Designing a nanobody against a bacterial nucleotidyl transferase domain protein

The target was a bacterial polymerase nucleotidyl transferase domain-containing protein.

Target sequence: MRRTDILNVLRQHLPMLRERFGVRELAVFGSTARDEASDRSDIDVLVTFETGAHVGFFKLAELKDFLEGALGMPVDLLTPASLHPRIRDRVLKEAVRAG

Starting nanobody, numbered sequentially rather than by an antibody scheme: QVQLVESGGGLVQAGDSLRLACAASGITSSEFVLGWFRQAPGKEREYIARIYMSVGSTYYADSVKGRYTISRDNAKNTAYLQMNSLKPEDTANYYCAALAYDYGSLRTSLKRYWGQGTQVTVSS

In silico complex, binder last:
Amino acid sequence: MRRTDILNVLRQHLPMLRERFGVRELAVFGSTARDEASDRSDIDVLVTFETGAHVGFFKLAELKDFLEGALGMPVDLLTPASLHPRIRDRVLKEAVRAG
Amino acid sequence: QVQLVESGGGLVQAGDSLRLACAASGITSSEFVLGWFRQAPGKEREYIARIYMSVGSTYYADSVKGRYTISRDNAKNTAYLQMNSLKPEDTANYYCAALAYDYGSLRTSLKRYWGQGTQVTVSS
Repeated sequence: MRRTDILNVLRQHLPMLRERFGVRELAVFGSTARDEASDRSDIDVLVTFETGAHVGFFKLAELKDFLEGALGMPVDLLTPASLHPRIRDRVLKEAVRAG
Repeated sequence: QVQLVESGGGLVQAGDSLRLACAASGITSSEFVLGWFRQAPGKEREYIARIYMSVGSTYYADSVKGRYTISRDNAKNTAYLQMNSLKPEDTANYYCAALAYDYGSLRTSLKRYWGQGTQVTVSS
């Protein structure tokens, strides 16, 4: 899948992702954001949630399963907090937002 | 390193039962999911059952609901899939899968890991 195709799928699902999971923003980063991903690469997805939302393992696992179903590809799902501070600003700058 | 070992597959007749086991090692996450996918020849892989190992919550695909039961033994980091009332259409390679945090030096991500698969063949 090309970056444009991935972003379009994510954008199509955004209203439901906001309602069901409390997603504020979704973005792709890494090789997907550079449009350099192979068909065998995981899609790197960065997610933020509505202010005050409780985010634990269960919500992230269910969201990952949903995104993989929608994309038909493996998804590596991260939050800004799951990135080491040393790389966080770089990843946030390179990320390409779906919404 | 995460490793998943499936066992319990085999050849049975329609109406029989089988119990699959998946033993996990190398998982460093306190919370993880163990589950089962299956893939019949010429078909796409299907996510059929999973269990959240810490809390015990379970989920099933409609194709197996009521016939399959997933359970856990946390002391052994093992999930079991009890398969009852087997039909020829249940014939497939059954893959254990884990979903767990991977604690990298620069990022923590939620990753899926795969077993090698165990064949289940249901004859009429």

All structures and outcomes here came from computational prediction, and none was measured in an assay.

The first candidate made the binder changes Y52G/L110I and was expected to be a stronger binder than the start. In CDR2, Y52 had rested against target F57, F58 and A61, whereas glycine only grazed F58. Binder V33, R50 and S57 now met F58 and Y59 eased off it, so removing the ring may have let its neighbours close in. In CDR3, I110 lost leucine's contact with target A61 but kept F57, L60 and K64. Both changes were carried forward in the current lead.

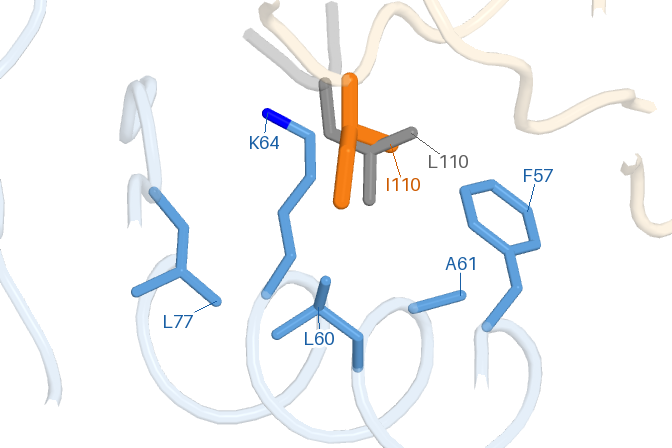
L110I beside target F57, L60, A61 and K64, with the old side chain gray, the new one orange and target residues blue. These views use one predicted model apiece and draw its polar contacts as dashes; the text goes by what most predictions agree on, which may be fewer bonds.

With A100I/R107N, both in CDR3, the prediction was for a far weaker binder than the current lead. R107 had lain against target F29 and L78 while forming salt bridges with D44 and D76, and A100 had only brushed target F57. The candidate could not be placed reliably, so its contacts were unknown, but a short, neutral asparagine would be a poor partner for those aspartates.

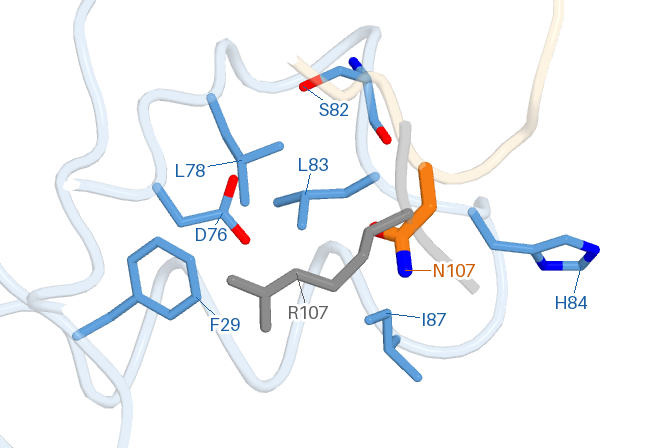
R107N, overlaid on the earlier design's pose, near target F29, D76 and L78.

T58I/A100F was expected to give a weaker binder. Before and after, CDR2 position 58 only skimmed target F58, and binder position 100 only skimmed target F57, so the extra hydrophobic surface bought no packing. Binder R50 switched its salt bridge from target E62 to D65, and binder Y59 returned to target F58. These shifts did not clearly explain the decline.

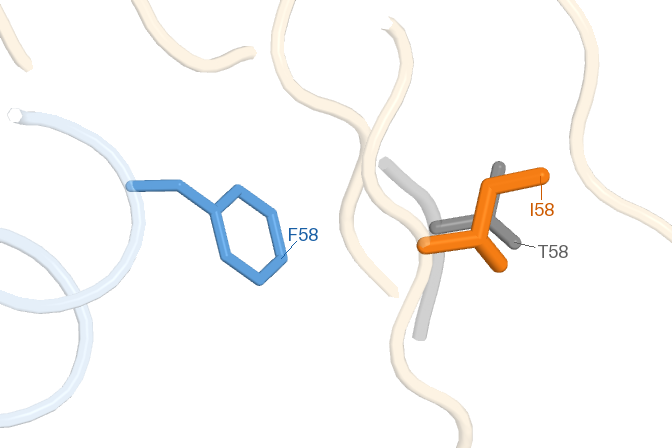
T58I in the binder next to target F58.

A weaker binder was also predicted for R50T/Y101I. R50 in CDR2 had packed against target F58 and paired with E62, whereas threonine hardly reached the target. I101 in CDR3 kept the tyrosine's contact with target F57. Some contacts formed elsewhere, but binder S109 lost its hydrogen bond to target D76. Losing the arginine's reach and charge was a plausible cause, though it was not tested alone.

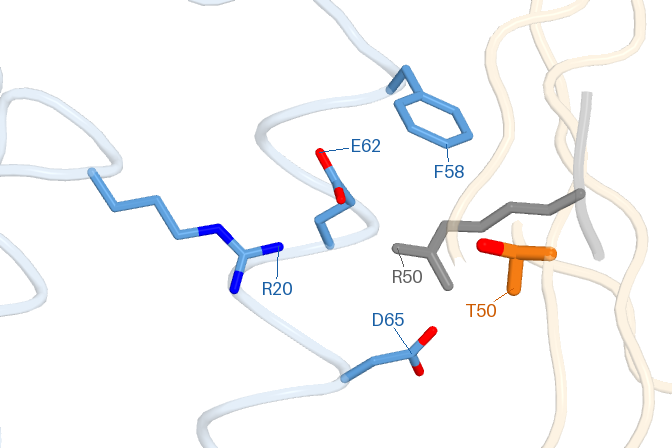
R50T with target R20, F58, E62 and D65.

The candidate carrying V33T/L106P was expected to bind far more weakly. In CDR1, T33 kept target F57 but lost F58. In CDR3, P106 preserved the backbone hydrogen bond with target H84 but gave up leucine's packing against H84 and I87. The backbone pairing of binder T108 with target S82 also disappeared, suggesting that proline's rigid ring may have disturbed this stretch of the loop.

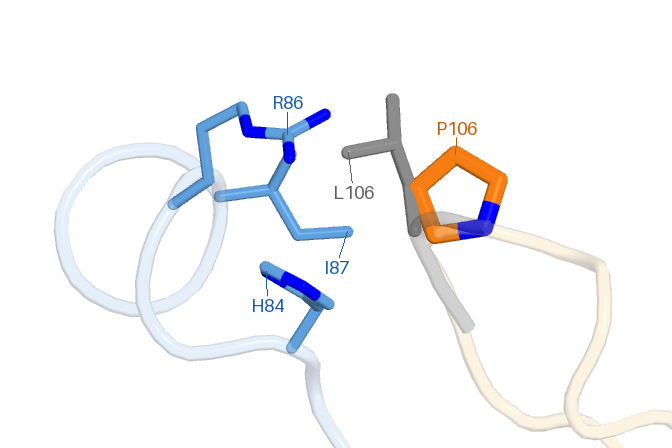
L106P beside target H84, R86 and I87.

Next came T58M/R107N, modelled as a much weaker binder. M58 made no consistent contact. N107 still touched target L78 and picked up L83, but it lost F29 and the salt bridges to D44 and D76, while binder L106 stopped packing against target H84. Arginine probably suited this site because it offers both a long stem for the hydrophobic residues and a positive tip for the acidic ones.

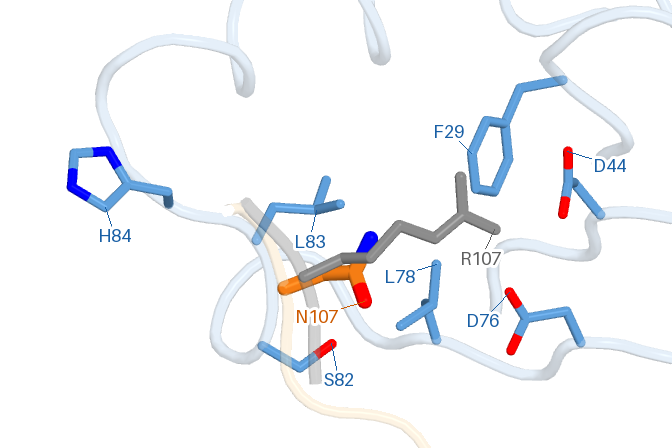
R107N among target F29, D44, D76, L78 and L83.

F32M/S109H left expected binding about the same, and the current lead stayed. CDR1 position 32 remained on the fringe of the interface. H109 in CDR3 kept serine's hydrogen bond to target D76 and added packing against D76 and L78. Elsewhere, binder Y47 and R50 engaged target D65, but R50 let go of target F58 and E62, and binder V33 left target F57. The gains and losses may have cancelled.

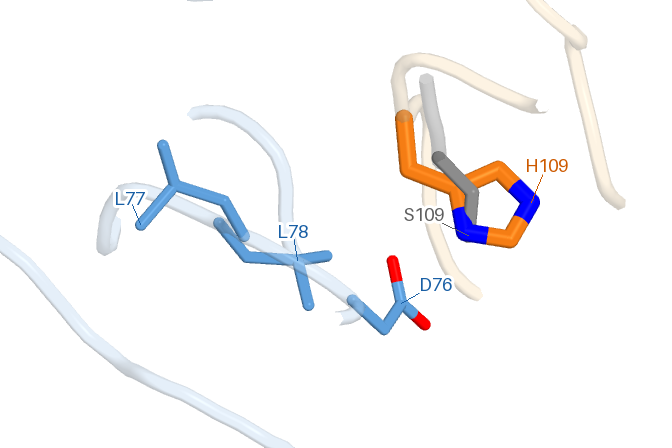
S109H alongside target D76, L77 and L78.

At the same positions, F32Y/S109N was expected to be a far weaker binder. F32 had made only glancing contact with target F57, and S109 had hydrogen bonded to target D76. No dependable arrangement emerged for the new complex. Since tyrosine resembles phenylalanine and asparagine can also hydrogen bond, the old contacts did not account for so large a drop.

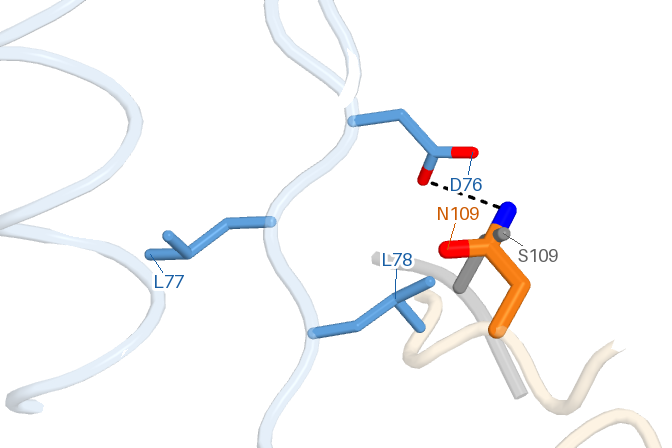
S109N with target D76, L77 and L78.

For I51Y/I110T, predicted binding was much weaker. The nanobody adopted a different pose, in which Y51 in CDR2 leaned on target F57 and T110 had no lasting contact. I110 had sat against target F57, L60 and K64, a surface that a smaller, polar threonine may cover poorly. The bulky tyrosine, replacing an isoleucine that scarcely reached target F58, could also have driven the move.

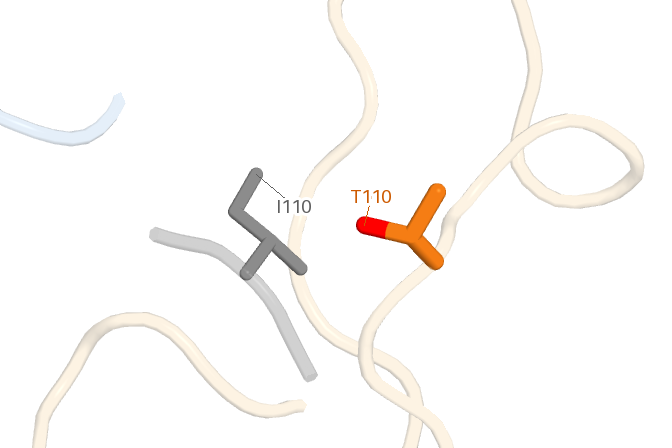
I110T, with the old binder overlaid on the new pose and no target residue near enough to draw.

Y59H/I110F was likewise expected to make a far weaker binder. H59 in CDR2 gained packing against target F58. F110 still met target F57, L60 and K64, but without the backbone hydrogen bond to K64. The contacts changed little for such a large effect, although an aromatic ring may have fitted less comfortably here than leucine or isoleucine.

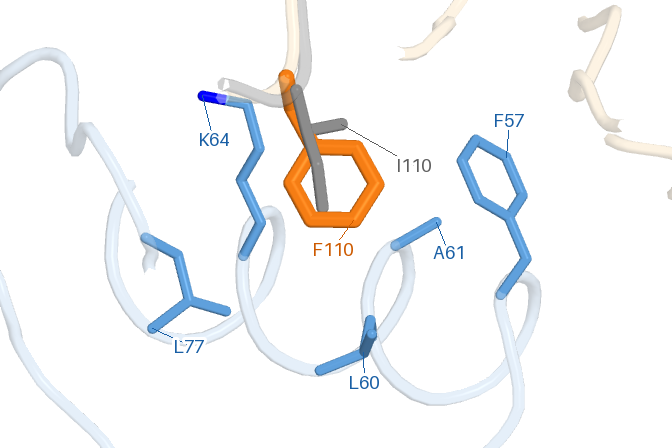
I110F against target F57, L60, A61 and K64.

The pair E31I/L99Q came out as a much weaker binder in the prediction. E31 in CDR1 had touched target F57, and L99 in CDR3 had rested on target A61 and K64. With no trustworthy pose for the candidate, the effect of removing the glutamate could not be separated from that of replacing the leucine.

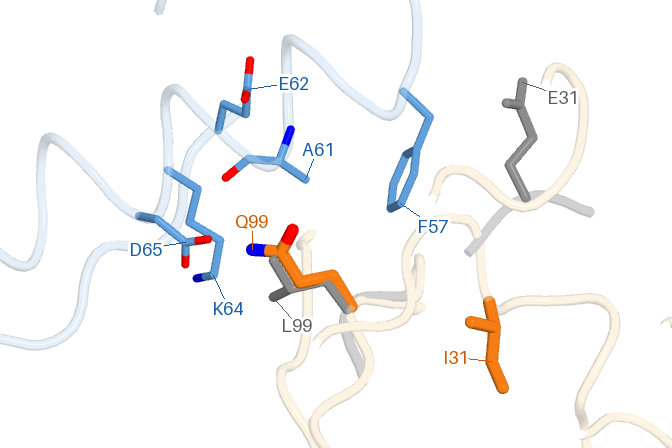
E31I/L99Q, superposed on the earlier design's pose, near target F57, A61 and K64.

F32M/L99D was expected to be a stronger binder, and it became the current lead with both changes kept. M32 grazed target F57, as phenylalanine had. D99 exchanged leucine's contacts with target A61 and K64 for one with F57, and binder I110 lost its backbone hydrogen bond to target K64. These contacts did not explain the gain. A negative charge near that lysine might have helped, but no salt bridge appeared, and neither change was tried alone.

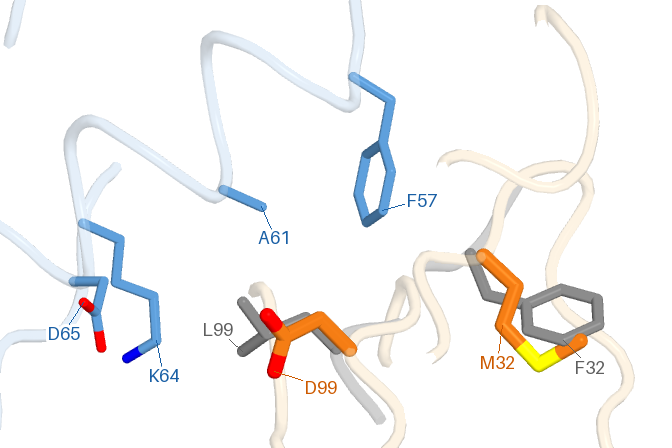
F32M/L99D with target F57, A61, K64 and D65.

Made on that new lead, R50V/R107K was predicted to bind far more weakly. It removed the arginine that paired with target E62 as well as the one that bridged target D44 and D76, and no reliable complex resulted. Lysine keeps the charge but lacks arginine's broad, flat hydrogen bonding group, which may have mattered. The valine could equally have been responsible.

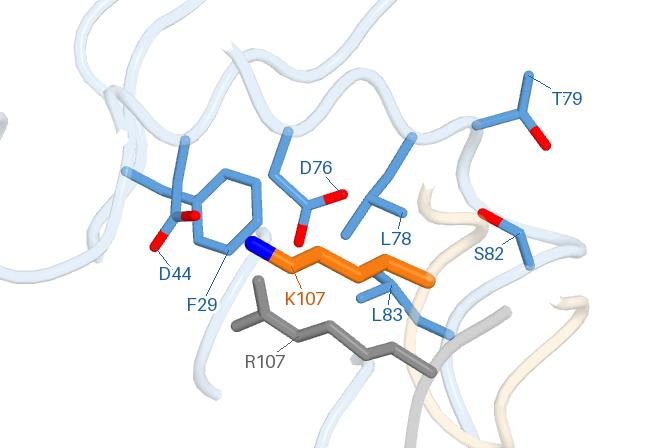
R107K, laid over the earlier design's pose, near target F29, D44, D76 and L78.

Y101K/L106E was expected to be neither appreciably stronger nor weaker, and it was not kept. K101 still lay against target F57, so that contact did not require a ring. E106 retained the backbone hydrogen bond with target H84 and the packing on I87, and it traded packing against H84 for a salt bridge with target R86. Unlike the earlier proline, glutamate may have made up for what it lost.

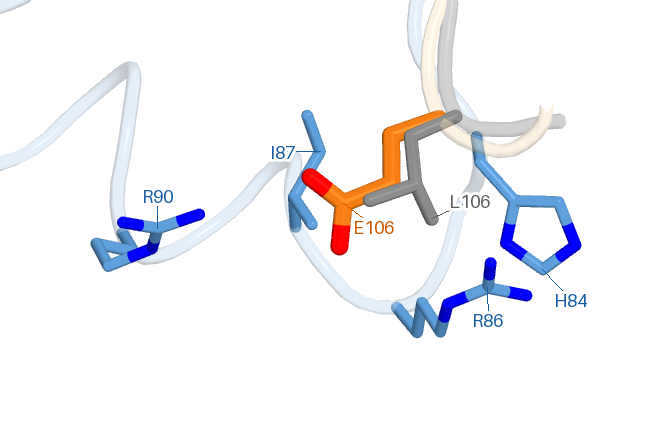
L106E beside target H84, R86, I87 and R90.

With S57Y/S105K, predicted binding was again comparable to the current lead. Y57 in CDR2 met target F58 just as serine had, and K105 in CDR3 stayed at the edge of target H84. The larger side chains found no new partners, and neither was carried forward.

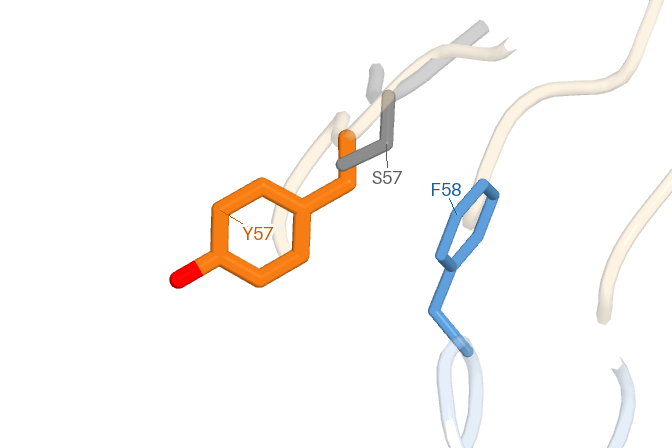
S57Y in the binder next to target F58.

S57G/S105R was also expected to bind about as well as the current lead, which remained in place. G57 kept only a faint contact with target F58, and R105 merely brushed target H84. Together with the previous candidate, this suggested that binder positions 57 and 105 were tolerant of very different side chains.

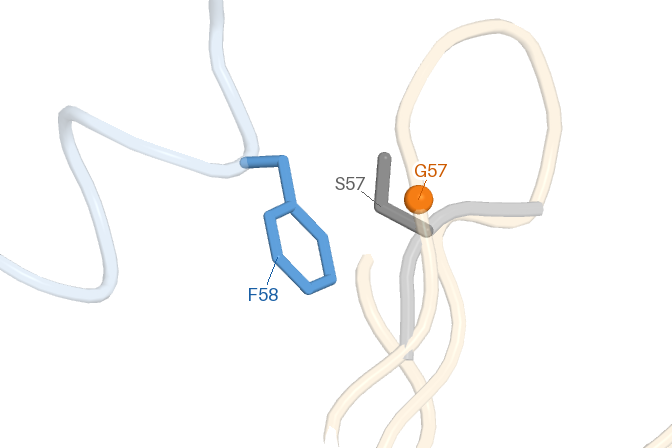
S57G in the binder beside target F58.

A100Y/R112Y gave what was expected to be a far weaker binder. R112 in CDR3 had formed a salt bridge with target D65, which a neutral tyrosine cannot reproduce, and the candidate had no well-defined position on the target. Crowding at binder position 100 was another possibility, since the candidates with isoleucine or phenylalanine there had also declined.

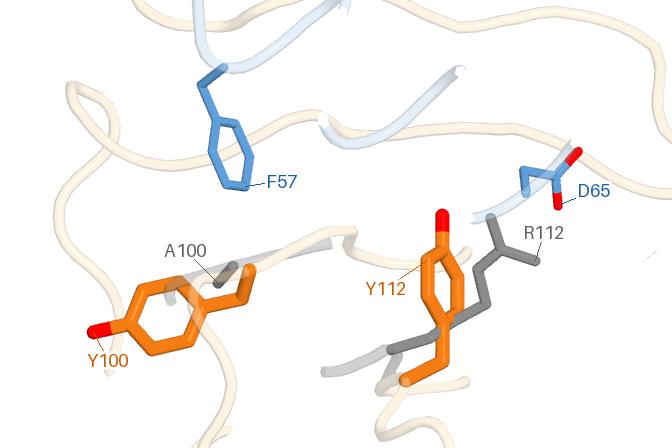
A100Y/R112Y, overlaid on the earlier design's pose, with target F57 and D65.

Much weaker binding was predicted for T58V/D99R. Binder T58 had hardly touched target F58, while D99 had sat against target F57. The new contacts could not be established with confidence. A long, positive arginine may have been crowded or repelled near target K64, although every candidate that replaced binder T58 had also fared worse.

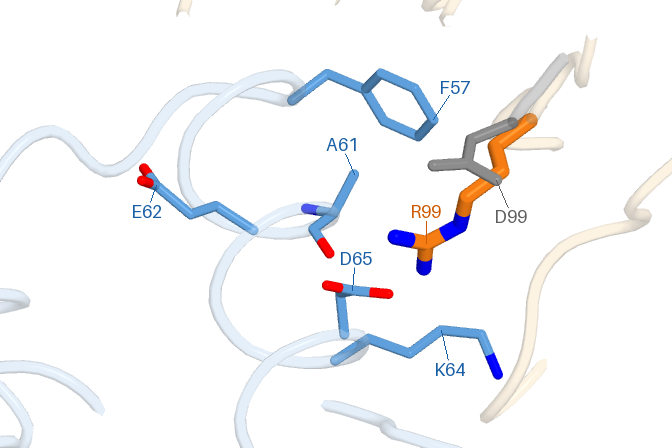
D99R, superposed on the earlier design's pose, near target F57, A61, K64 and D65.

The best design overall therefore carried F32M/Y52G/L99D/L110I. It was expected to be a far stronger binder than the starting nanobody, and its interface was predicted with confidence.

Final sequence: QVQLVESGGGLVQAGDSLRLACAASGITSSEMVLGWFRQAPGKEREYIARIGMSVGSTYYADSVKGRYTISRDNAKNTAYLQMNSLKPEDTANYYCAADAYDYGSLRTSIKRYWGQGTQVTVSS

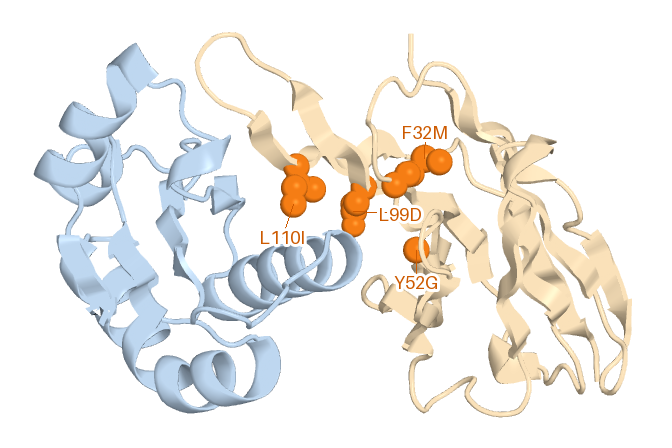
The whole final complex, with the target pale blue, the binder pale orange and the side chains that differ from the start as orange spheres.

The predictions favored a binder whose CDR3 carried much of the interface. Arginine at 107 served target F29, L78, D44 and D76 at once. Around it, the backbones of binder 106 and 108 paired with target H84 and S82, and serine or histidine at binder 109 hydrogen bonded to target D76. Leucine or glutamate at binder 106 could reach target I87, and a medium-sized aliphatic residue such as isoleucine at binder 110 suited target F57, L60 and K64.

They also favored surrounding target F57 and F58 with binder positions 31, 33, 50, 57, 99 and 101, with glycine at 52 and aspartate at 99 in the best combination. Binder R50 and R112 supplied positive partners for target E62 and D65, while binder positions 57 and 105 looked the most forgiving. Because changes always came in pairs, the things to avoid were inferences: replacing the binder's interface arginines or T58, enlarging A100, and putting proline at 106, glutamine or arginine at 99, asparagine at 109, or a polar or aromatic residue at 110.